Our target is an EPS-associated transcriptional regulator of the MarR family, from Sphingomonadales. MarR proteins typically recognize DNA through a winged helix fold.

Here is the target sequence: MARLSERESLDYELMLLLEQNPELSQRELSRRLGISLGRVNYCLQALAAKGWVKLENFRQSSHKQRYIYALTPDGIASKGAMTGRFLKRKLAEYDHLKAQIALLERELPKRGGDAK

We start from this 93-residue minibinder: SKKEEEKKKIEKDLREFLKILEKRLKKKPILAIGSTFIVLSAEINGRIVQLIANYSNGEWLFAVLILDLDDADSETFKEFPTVEEMIEYAAKQ

A model of the two together, with the target as the first chain:
């Protein structure tokens, strides 16, 4: 069994967003993921410590300097290796939901389950 | 190289400050080191305080970013000419 943990799943989602949108700020990541800024910062720093993301300085011609996080080659490779495990987690969530629906259907007044 | 020699000096200073923060803080700070950056991130008094050293266009740049965990509109960004001044500022937070 090799599905991602909840923490690893968040790491994957963060890396996926950065790959698709390489100039997102921490606040923008927080909004897109629907998680707190503190959680985003913690995960980004942990990814940076693993060498999977790097900090880049963007000097905007209009105004002040800002910092963004970008995937490194190691980060791209690690995300690619996690893709199957991320899918496995999502399939497990689907199976759990499917089981809950089946349980609720059995709680309904019995009509035989068939179109009779 | 001059870039790498300066990086080693910056890293030494930030690691010394990391040791001070570890004694002061309940949560362990995070030190992330890449080829062109060093970031020390700590949670202090409900805020994330990040000390950033970044190599750009032939020089090391220094900044502190402060993010308030409870106020989505609060963000402080301040630049410093030296790692020593960056650390002095962060130490007051």
């Amino acid at each position: 069994m090799a599905r991602l943990s909840e923490r690893e799943s968040l790491d994957y989602e963060l890396m996926l967003l950065l790959e698709q949108n390489p100039e997102l700020s921490q606040r923008e990541l927080s909004r897109r993921l629907g998680i707190s800024l503190g959680r985003v910062n913690y995960c980004l720093q942990a990814l940076a410590a693993k060498g999977w993301v790097k900090l880049e300085n963007f000097r905007q011609s209009s105004h002040k300097q800002r910092y963004i996080y970008a995937l490194t080659p190691d980060g791209i490779a690690s995300k690619g290796a996690m893709t199957g495990r991320f899918l496995k987690r999502k399939l497990a969530e689907y199976d759990h939901l499917k089981a809950q629906i089946a349980l609720l259907e059995r709680e309904l007044p019995k009509r035989g389950g068939d179109a009779k | 190289s001059k870039k790498e020699e300066e990086k080693k000096k910056i890293e030494k200073d930030l690691r010394e400050f990391l040791k001070i923060l570890e004694k002061r803080l309940k949560k362990k700070p995070i030190l992330a080191i890449g080829s062109t950056f060093i970031v020390l991130s700590a949670e202090i008094n409900g805020r994330i305080v990040q000390l950033i050293a970044n190599y750009s266009n032939g020089e090391w740049l220094f900044a502190v970013l402060i993010l308030d965990l409870d106020d989505a509109d609060s963000e402080t960004f301040k630049e410093f000419p030296t790692v020593e001044e960056m650390i002095e500022y962060a130490a007051k937070q």

The site has two parts. The target's helices present polar groups at Gln26, Arg27, Asn41 and Gln45, along with packing surfaces at Leu37, Tyr42, Ala46, Ala48 and Ala49. Its strands add Lys54, Leu55, Asn57, Gln65, Tyr67 and Tyr69. The binder faces them with its own strands and a loop.

All the structures and outcomes we discuss come from a structural model, so they are plausible predictions that no experiment has checked. Each variant is made from, and compared with, the best design so far, which we call the parent.

## Variant 1: I30M

We begin with I30M, in the binder's first strand, which is predicted to be beneficial. Ile30 rests against the target's Tyr42 and Gln45. Methionine keeps both and also reaches Ala46, perhaps because a longer, unbranched chain follows the helix surface more easily. Elsewhere, binder Gln50 gains a hydrogen bond to target Tyr69. We carry I30M forward.

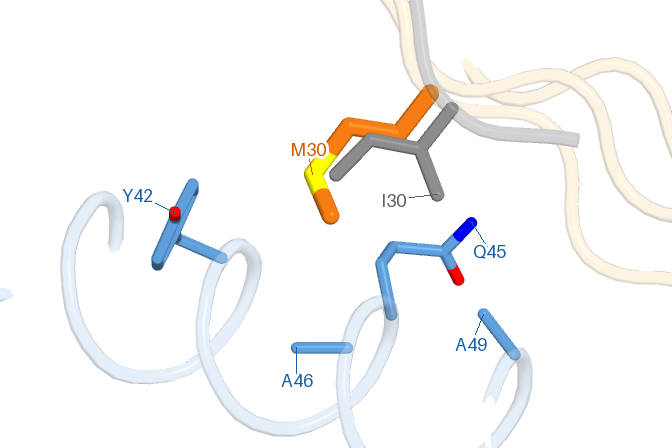
I30M beside Tyr42, Gln45, Ala46 and Ala49, with the old side chain gray, the new one orange and the target's residues blue. Here and below, any dashes link polar atoms that lie close in one sampled model; the text goes by what most predictions agree on, which may be fewer bonds.

## Variant 2: N54S

With N54S, in the third strand, predicted affinity decreases. In the parent, Asn54 lies against the target's Tyr67, whereas serine finds no lasting partner. It is probably too short to reach the ring, so we keep asparagine.

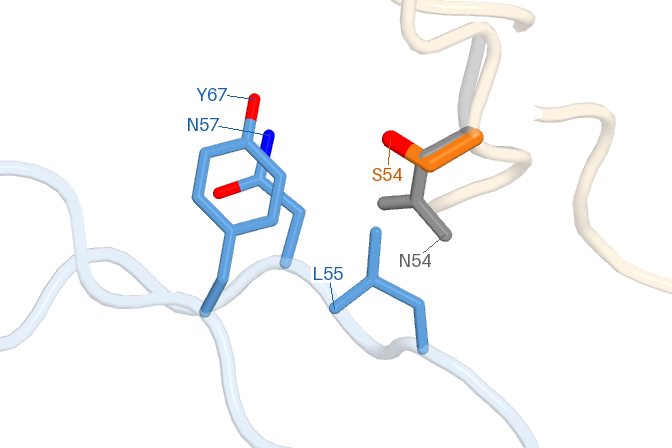
N54S, with target Leu55, Asn57 and Tyr67.

## Variant 3: M30Y/F77N

M30Y/F77N changes the first and fifth strands, and it underperforms badly in silico. Tyr30 still meets target Tyr42 and Gln45 but misses Ala46. Phe77 lies against target Gln65 and Tyr67, and asparagine trades that packing for a hydrogen bond to the Gln65 backbone.

Binder Ala63 now meets Tyr67, but Val39 leaves target Leu55, and Ser41 loses its hydrogen bond to target Asn41. Losing aromatic packing is a plausible cost, though we cannot separate the two changes. Neither is kept.

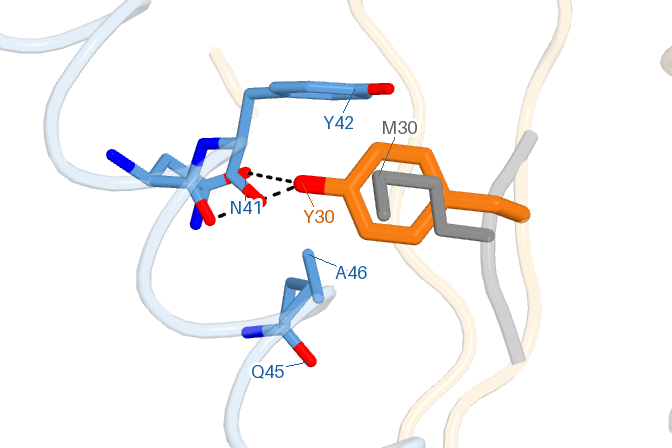
M30Y, with target Asn41, Tyr42, Gln45 and Ala46.

## Variant 4: F37H/A63T

F37H/A63T, in the second and fourth strands, is predicted to be strongly deleterious. In the parent, Phe37 nestles against target Ala48, Lys54 and Leu55, while Ala63 only grazes Tyr67. The variant cannot be placed reliably on the target, so we have no new contacts to read. A smaller, more polar ring may suit that largely nonpolar patch poorly, but threonine could also contribute. The parent stays.

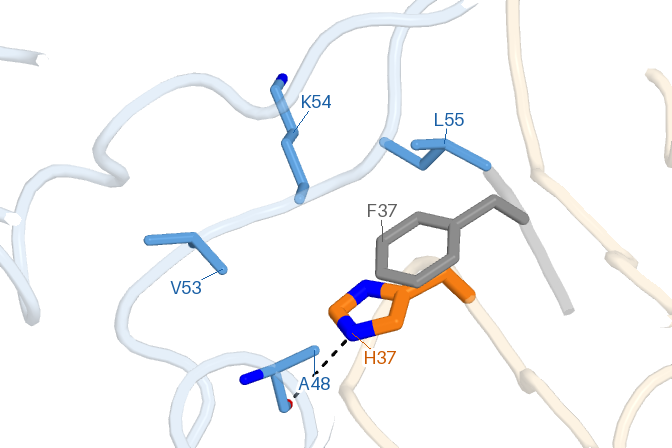
F37H, with target Ala48, Val53, Lys54 and Leu55.

## Variant 5: A32V

Back in the first strand, A32V outperforms the parent in silico. Alanine touches only the target's Ala48, while valine spreads across Gln45, Ala48 and Ala49. The small alanines of this helix probably leave room for a branched, nonpolar side chain to fill.

Some contacts go: binder Met30 leaves Ala46, Val39 leaves Leu55, and Ser41 loses its hydrogen bond to Asn41. The trade appears worthwhile, and our parent now carries I30M/A32V.

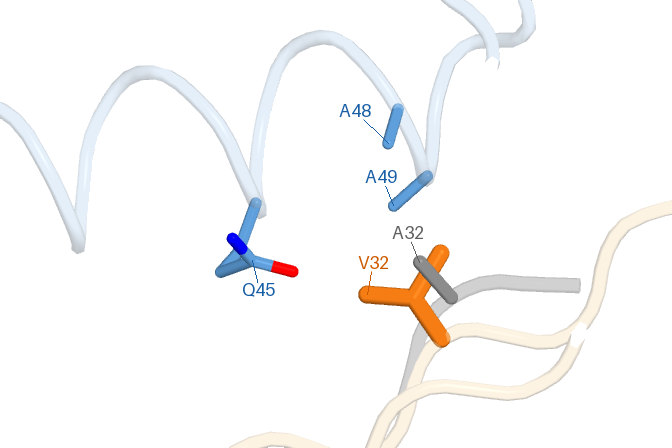
A32V, with target Gln45, Ala48 and Ala49.

## Variant 6: Q50Y/A72D

Now take Q50Y/A72D, in the third strand and the loop after the fourth. Predicted affinity decreases sharply. Gln50 hydrogen bonds to target Gln26, whereas tyrosine bonds to and leans on Asn41. Asp72 replaces alanine's backbone hydrogen bond to target Arg27 with a salt bridge.

Binder Val39 regains Leu55 and Ser41 bonds to Gln45, but Leu67 comes off Gln26. Perhaps the bulky ring unsettles the fit around Gln26, although either change could be responsible. Notice that attractive new contacts need not add up to a better design. We discard both changes.

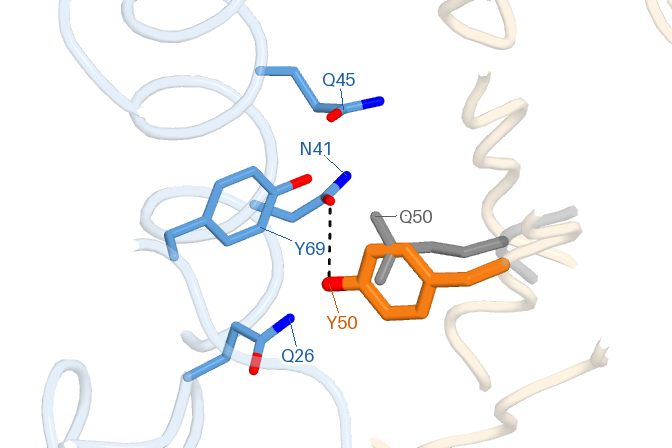
Q50Y, with target Gln26, Asn41, Gln45 and Tyr69.

## Variant 7: D68Y

D68Y, in the fourth strand, is predicted to be neutral. Aspartate and tyrosine both hydrogen bond to target Arg27 through the binder's backbone, which probably explains why such different side chains fare alike. With nothing gained, we keep Asp68.

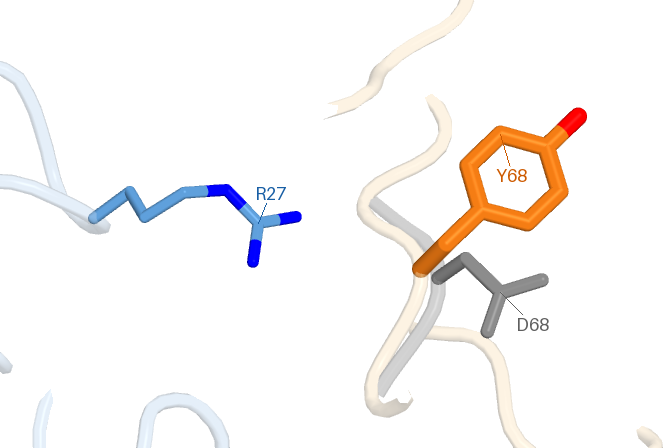
D68Y, with target Arg27.

## Variant 8: V32A/I48L

For V32A/I48L, in the first and third strands, we see a large decrease in predicted affinity. Alanine at position 32 holds target Gln45 but gives up Ala48 and Ala49. Ile48 touches target Leu37 and Asn41, and leucine keeps only Asn41. Binder Leu67 also loses Gln26. Undoing the beneficial valine is a likely cost, but this pair cannot tell us leucine's share. The parent stands.

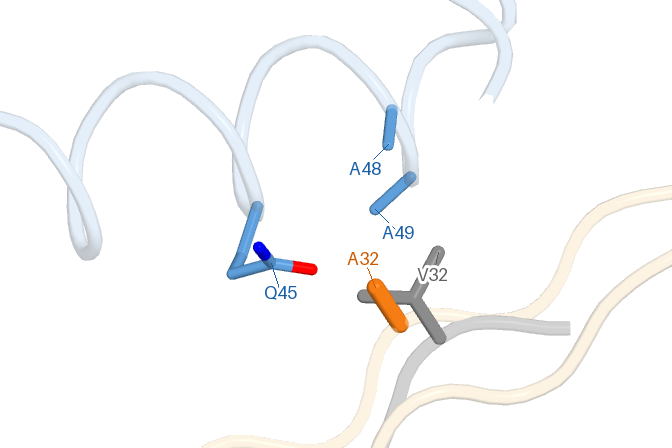
V32A, with target Gln45, Ala48 and Ala49.

## Variant 9: Q50M

Q50M, in the third strand, leaves predicted affinity about the same. The hydrogen bond to target Gln26 disappears, and methionine merely brushes Gln26, Asn41 and Tyr69. Meanwhile, binder Ser41 bonds to Asn41 and settles against Gln45. Either these gains compensate or the original bond is worth little. We retain glutamine.

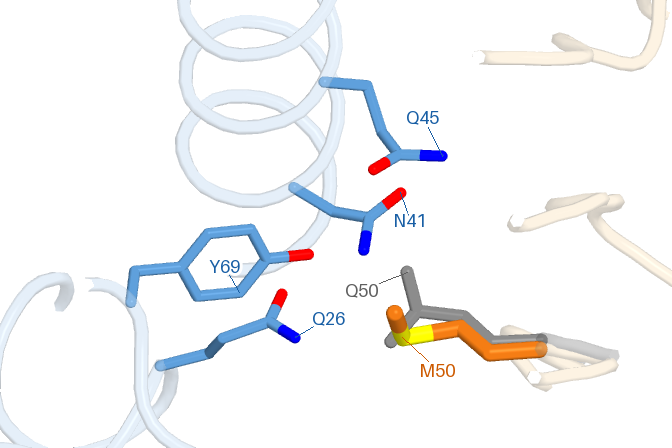
Q50M, with target Gln26, Asn41, Gln45 and Tyr69.

## Variant 10: F37V

F37V, alone in the second strand, is predicted to be highly deleterious. Without the ring that covers target Ala48, Lys54 and Leu55, the model finds no convincing bound arrangement. Here we can assign the loss to position 37. Valine is nonpolar too, so the patch seems to need phenylalanine's reach or flat shape as well. Phe37 stays.

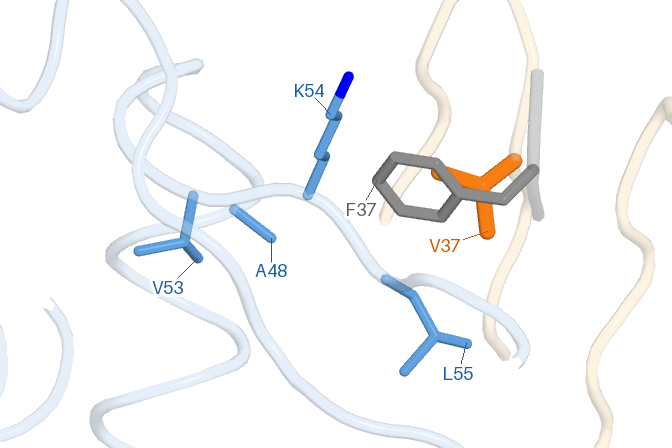
F37V, with target Ala48, Val53, Lys54 and Leu55.

## Variant 11: D71N

In the loop, D71N performs on a par with the parent in silico. The backbone hydrogen bond to target Arg27 survives removal of the negative charge, suggesting that this charge matters little. Binder Phe37 slips off target Ala48 at no evident cost. We do not adopt the change.

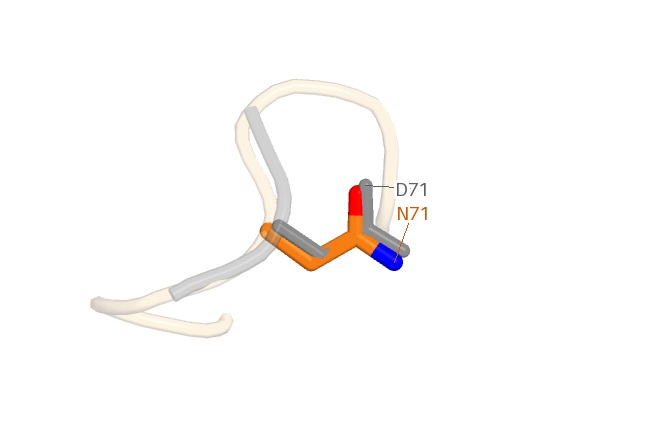
D71N, with no target residue near enough to draw.

## Variant 12: L65T/D71E

L65T/D71E, in the fourth strand and the loop, is neutral in the prediction. Leu65 only skims target Gln26, so little seems lost when threonine makes no consistent contact. Glu71 preserves the backbone bond to Arg27, just as asparagine does. Binder Val39 picks up target Leu55, and Ser41 engages Asn41 and Gln45, without any net benefit. The parent is unchanged.

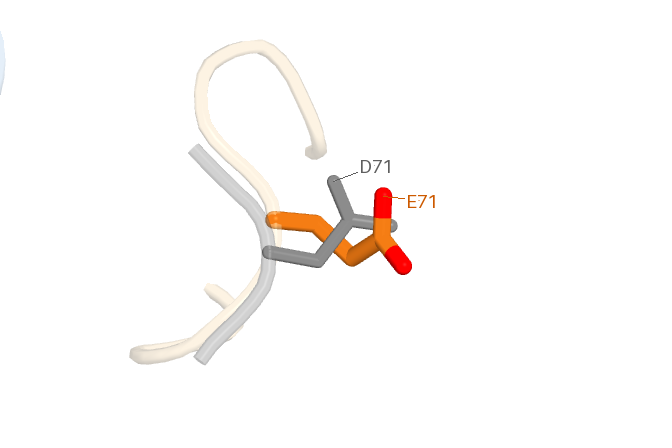
D71E, with no target residue within drawing range.

## Variant 13: I52Y

With I52Y, in the third strand, the design underperforms by a wide margin in silico. Both side chains sit against target Leu55 and Tyr67, and binder Ser41 even gains packing against Gln45, so the contacts do not explain the loss. A large ring with a hydroxyl may simply be hard to accommodate here. We keep isoleucine.

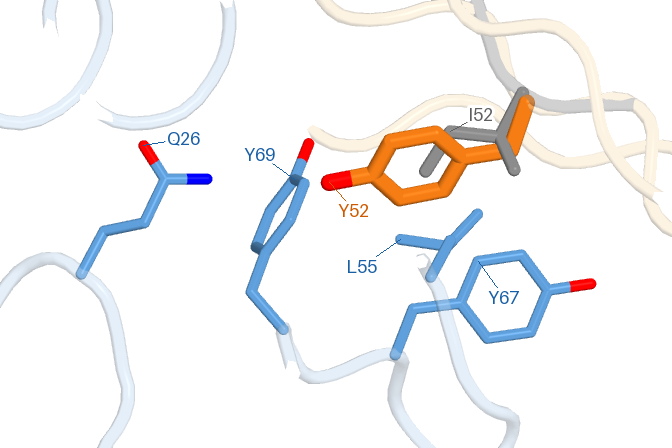
I52Y, with target Gln26, Leu55, Tyr67 and Tyr69.

## Variant 14: L65Y/D68N

L65Y/D68N puts two changes in the fourth strand, and predicted affinity decreases. Tyr65, like leucine, hardly reaches target Gln26. Asn68 loses the backbone bond to Arg27 and only grazes Arg27 and Leu37. Binder Asp71 loses its backbone bond to Arg27 too, although Glu75 gains a salt bridge there.

The backbone may have shifted around the arginine. Since tyrosine is tolerated at position 68, lost charge alone is an unlikely explanation. Neither change goes forward.

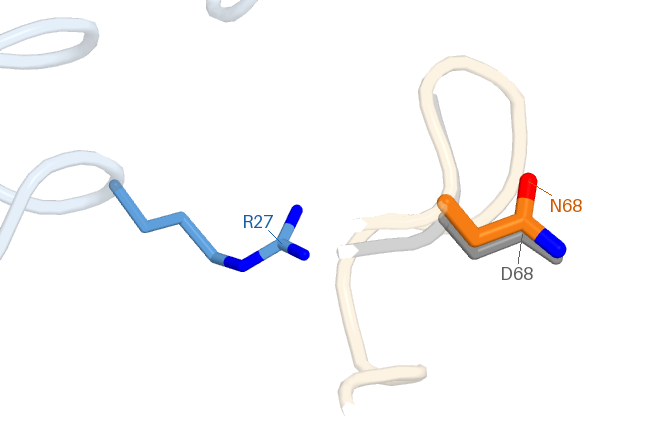
D68N, with target Arg27.

## Variant 15: F37M/S41D

F37M/S41D, both in the second strand, is predicted to be severely deleterious, and no trustworthy complex emerges. Flexible methionine may be a poor substitute for the ring against target Ala48, Lys54 and Leu55. Aspartate also puts a charge where Ser41 lightly touches target Asn41 and Gln45. Either could hurt, and we drop both.

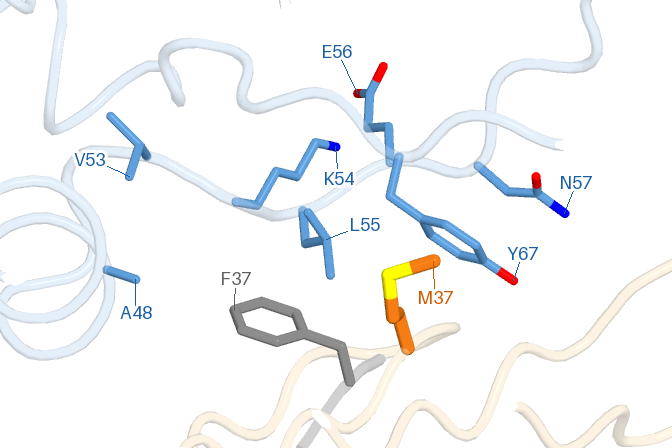
F37M, with target residues including Ala48, Lys54, Leu55 and Tyr67.

## Variant 16: I48L/A72E

With I48L/A72E, in the third strand and the loop, predicted affinity increases. Leu48 again keeps target Asn41 and loses Leu37, while Glu72 retains alanine's backbone bond to Arg27. The gains are nearby: binder Leu67 moves from Gln26 onto Arg27, and Ser74 adds a hydrogen bond to that arginine.

Glutamate's charge may suit this neighborhood, though no salt bridge appears. A snugger fit around Arg27 is a reasonable interpretation, but neither change is tested alone. We carry both forward.

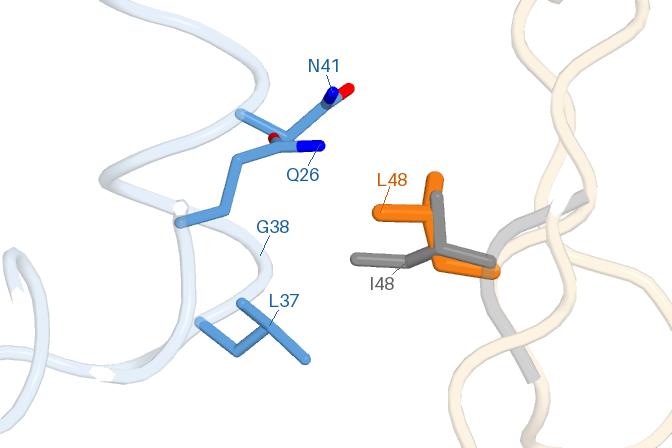
I48L, with target Gln26, Leu37, Gly38 and Asn41.

## Variant 17: I52A/N54V

I52A/N54V, both in the third strand, roughly matches the new parent in silico. Ala52 keeps target Tyr67 but loses Leu55. Val54 keeps asparagine's contact with Tyr67 and adds Leu55 and Glu56, so one position may be covering for the other. Binder Leu61, Ala63 and Phe77 also gain contacts with target Asn57, Tyr67 and Arg66, respectively. With no clear advantage, we keep the parent.

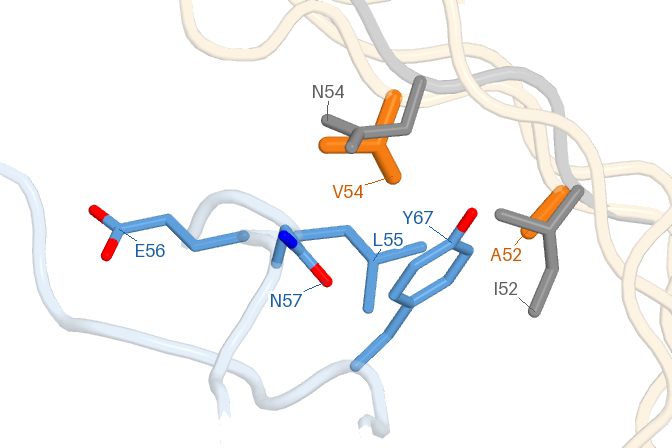
I52A/N54V, with target Leu55, Glu56, Asn57 and Tyr67.

## What this target wants

The best design overall is variant 16, which carries I30M/A32V/I48L/A72E and far outperforms the starting design in silico, with a confidently predicted interface.

Here is its sequence: SKKEEEKKKIEKDLREFLKILEKRLKKKPMLVIGSTFIVLSAEINGRLVQLIANYSNGEWLFAVLILDLDDEDSETFKEFPTVEEMIEYAAKQ

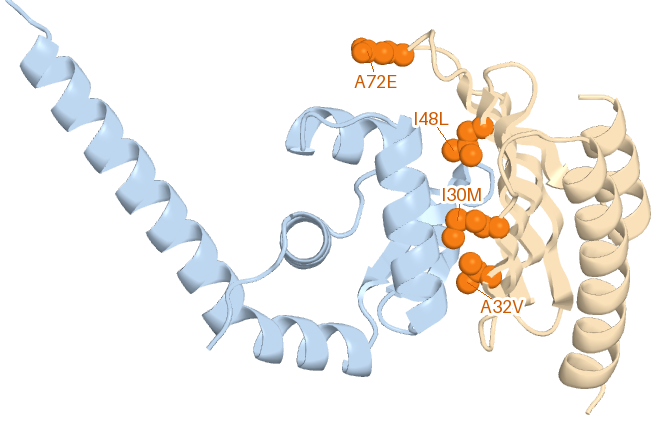
The whole final complex, with the target pale blue, the binder pale orange and the side chains that differ from the start as orange spheres.

So what do the predictions favor? First, they favor well-fitted nonpolar side chains on the binder's strands: flexible methionine at position 30 against target Tyr42 and Gln45, valine at 32 over Ala48 and Ala49, and phenylalanine at 37 against Ala48, Lys54 and Leu55. Every variant that replaces Phe37 loses a reliable bound arrangement.

Second, they favor keeping target Leu55 and Tyr67 covered, here by binder Ile52, with Asn54 and Phe77 also on the tyrosine. Alanine at 52 is tolerated together with valine at 54.

Third, they favor a backbone that hydrogen bonds to target Arg27 from positions 68, 71, 72 and 74, supported by binder Leu67 and Leu69 against target Leu37. Side chains at 68 and 71 can vary when those bonds survive. Glu72 is favored in combination with Leu48, which rests on target Asn41, and position 50, near Gln26, accepts glutamine or methionine.

The predictions argue against valine at 37, tyrosine at 52 and serine at 54. From paired changes, they also caution against tyrosine at 30 or 50, and against giving up Phe77. Added bulk or a new salt bridge is no guarantee of higher predicted affinity at this site.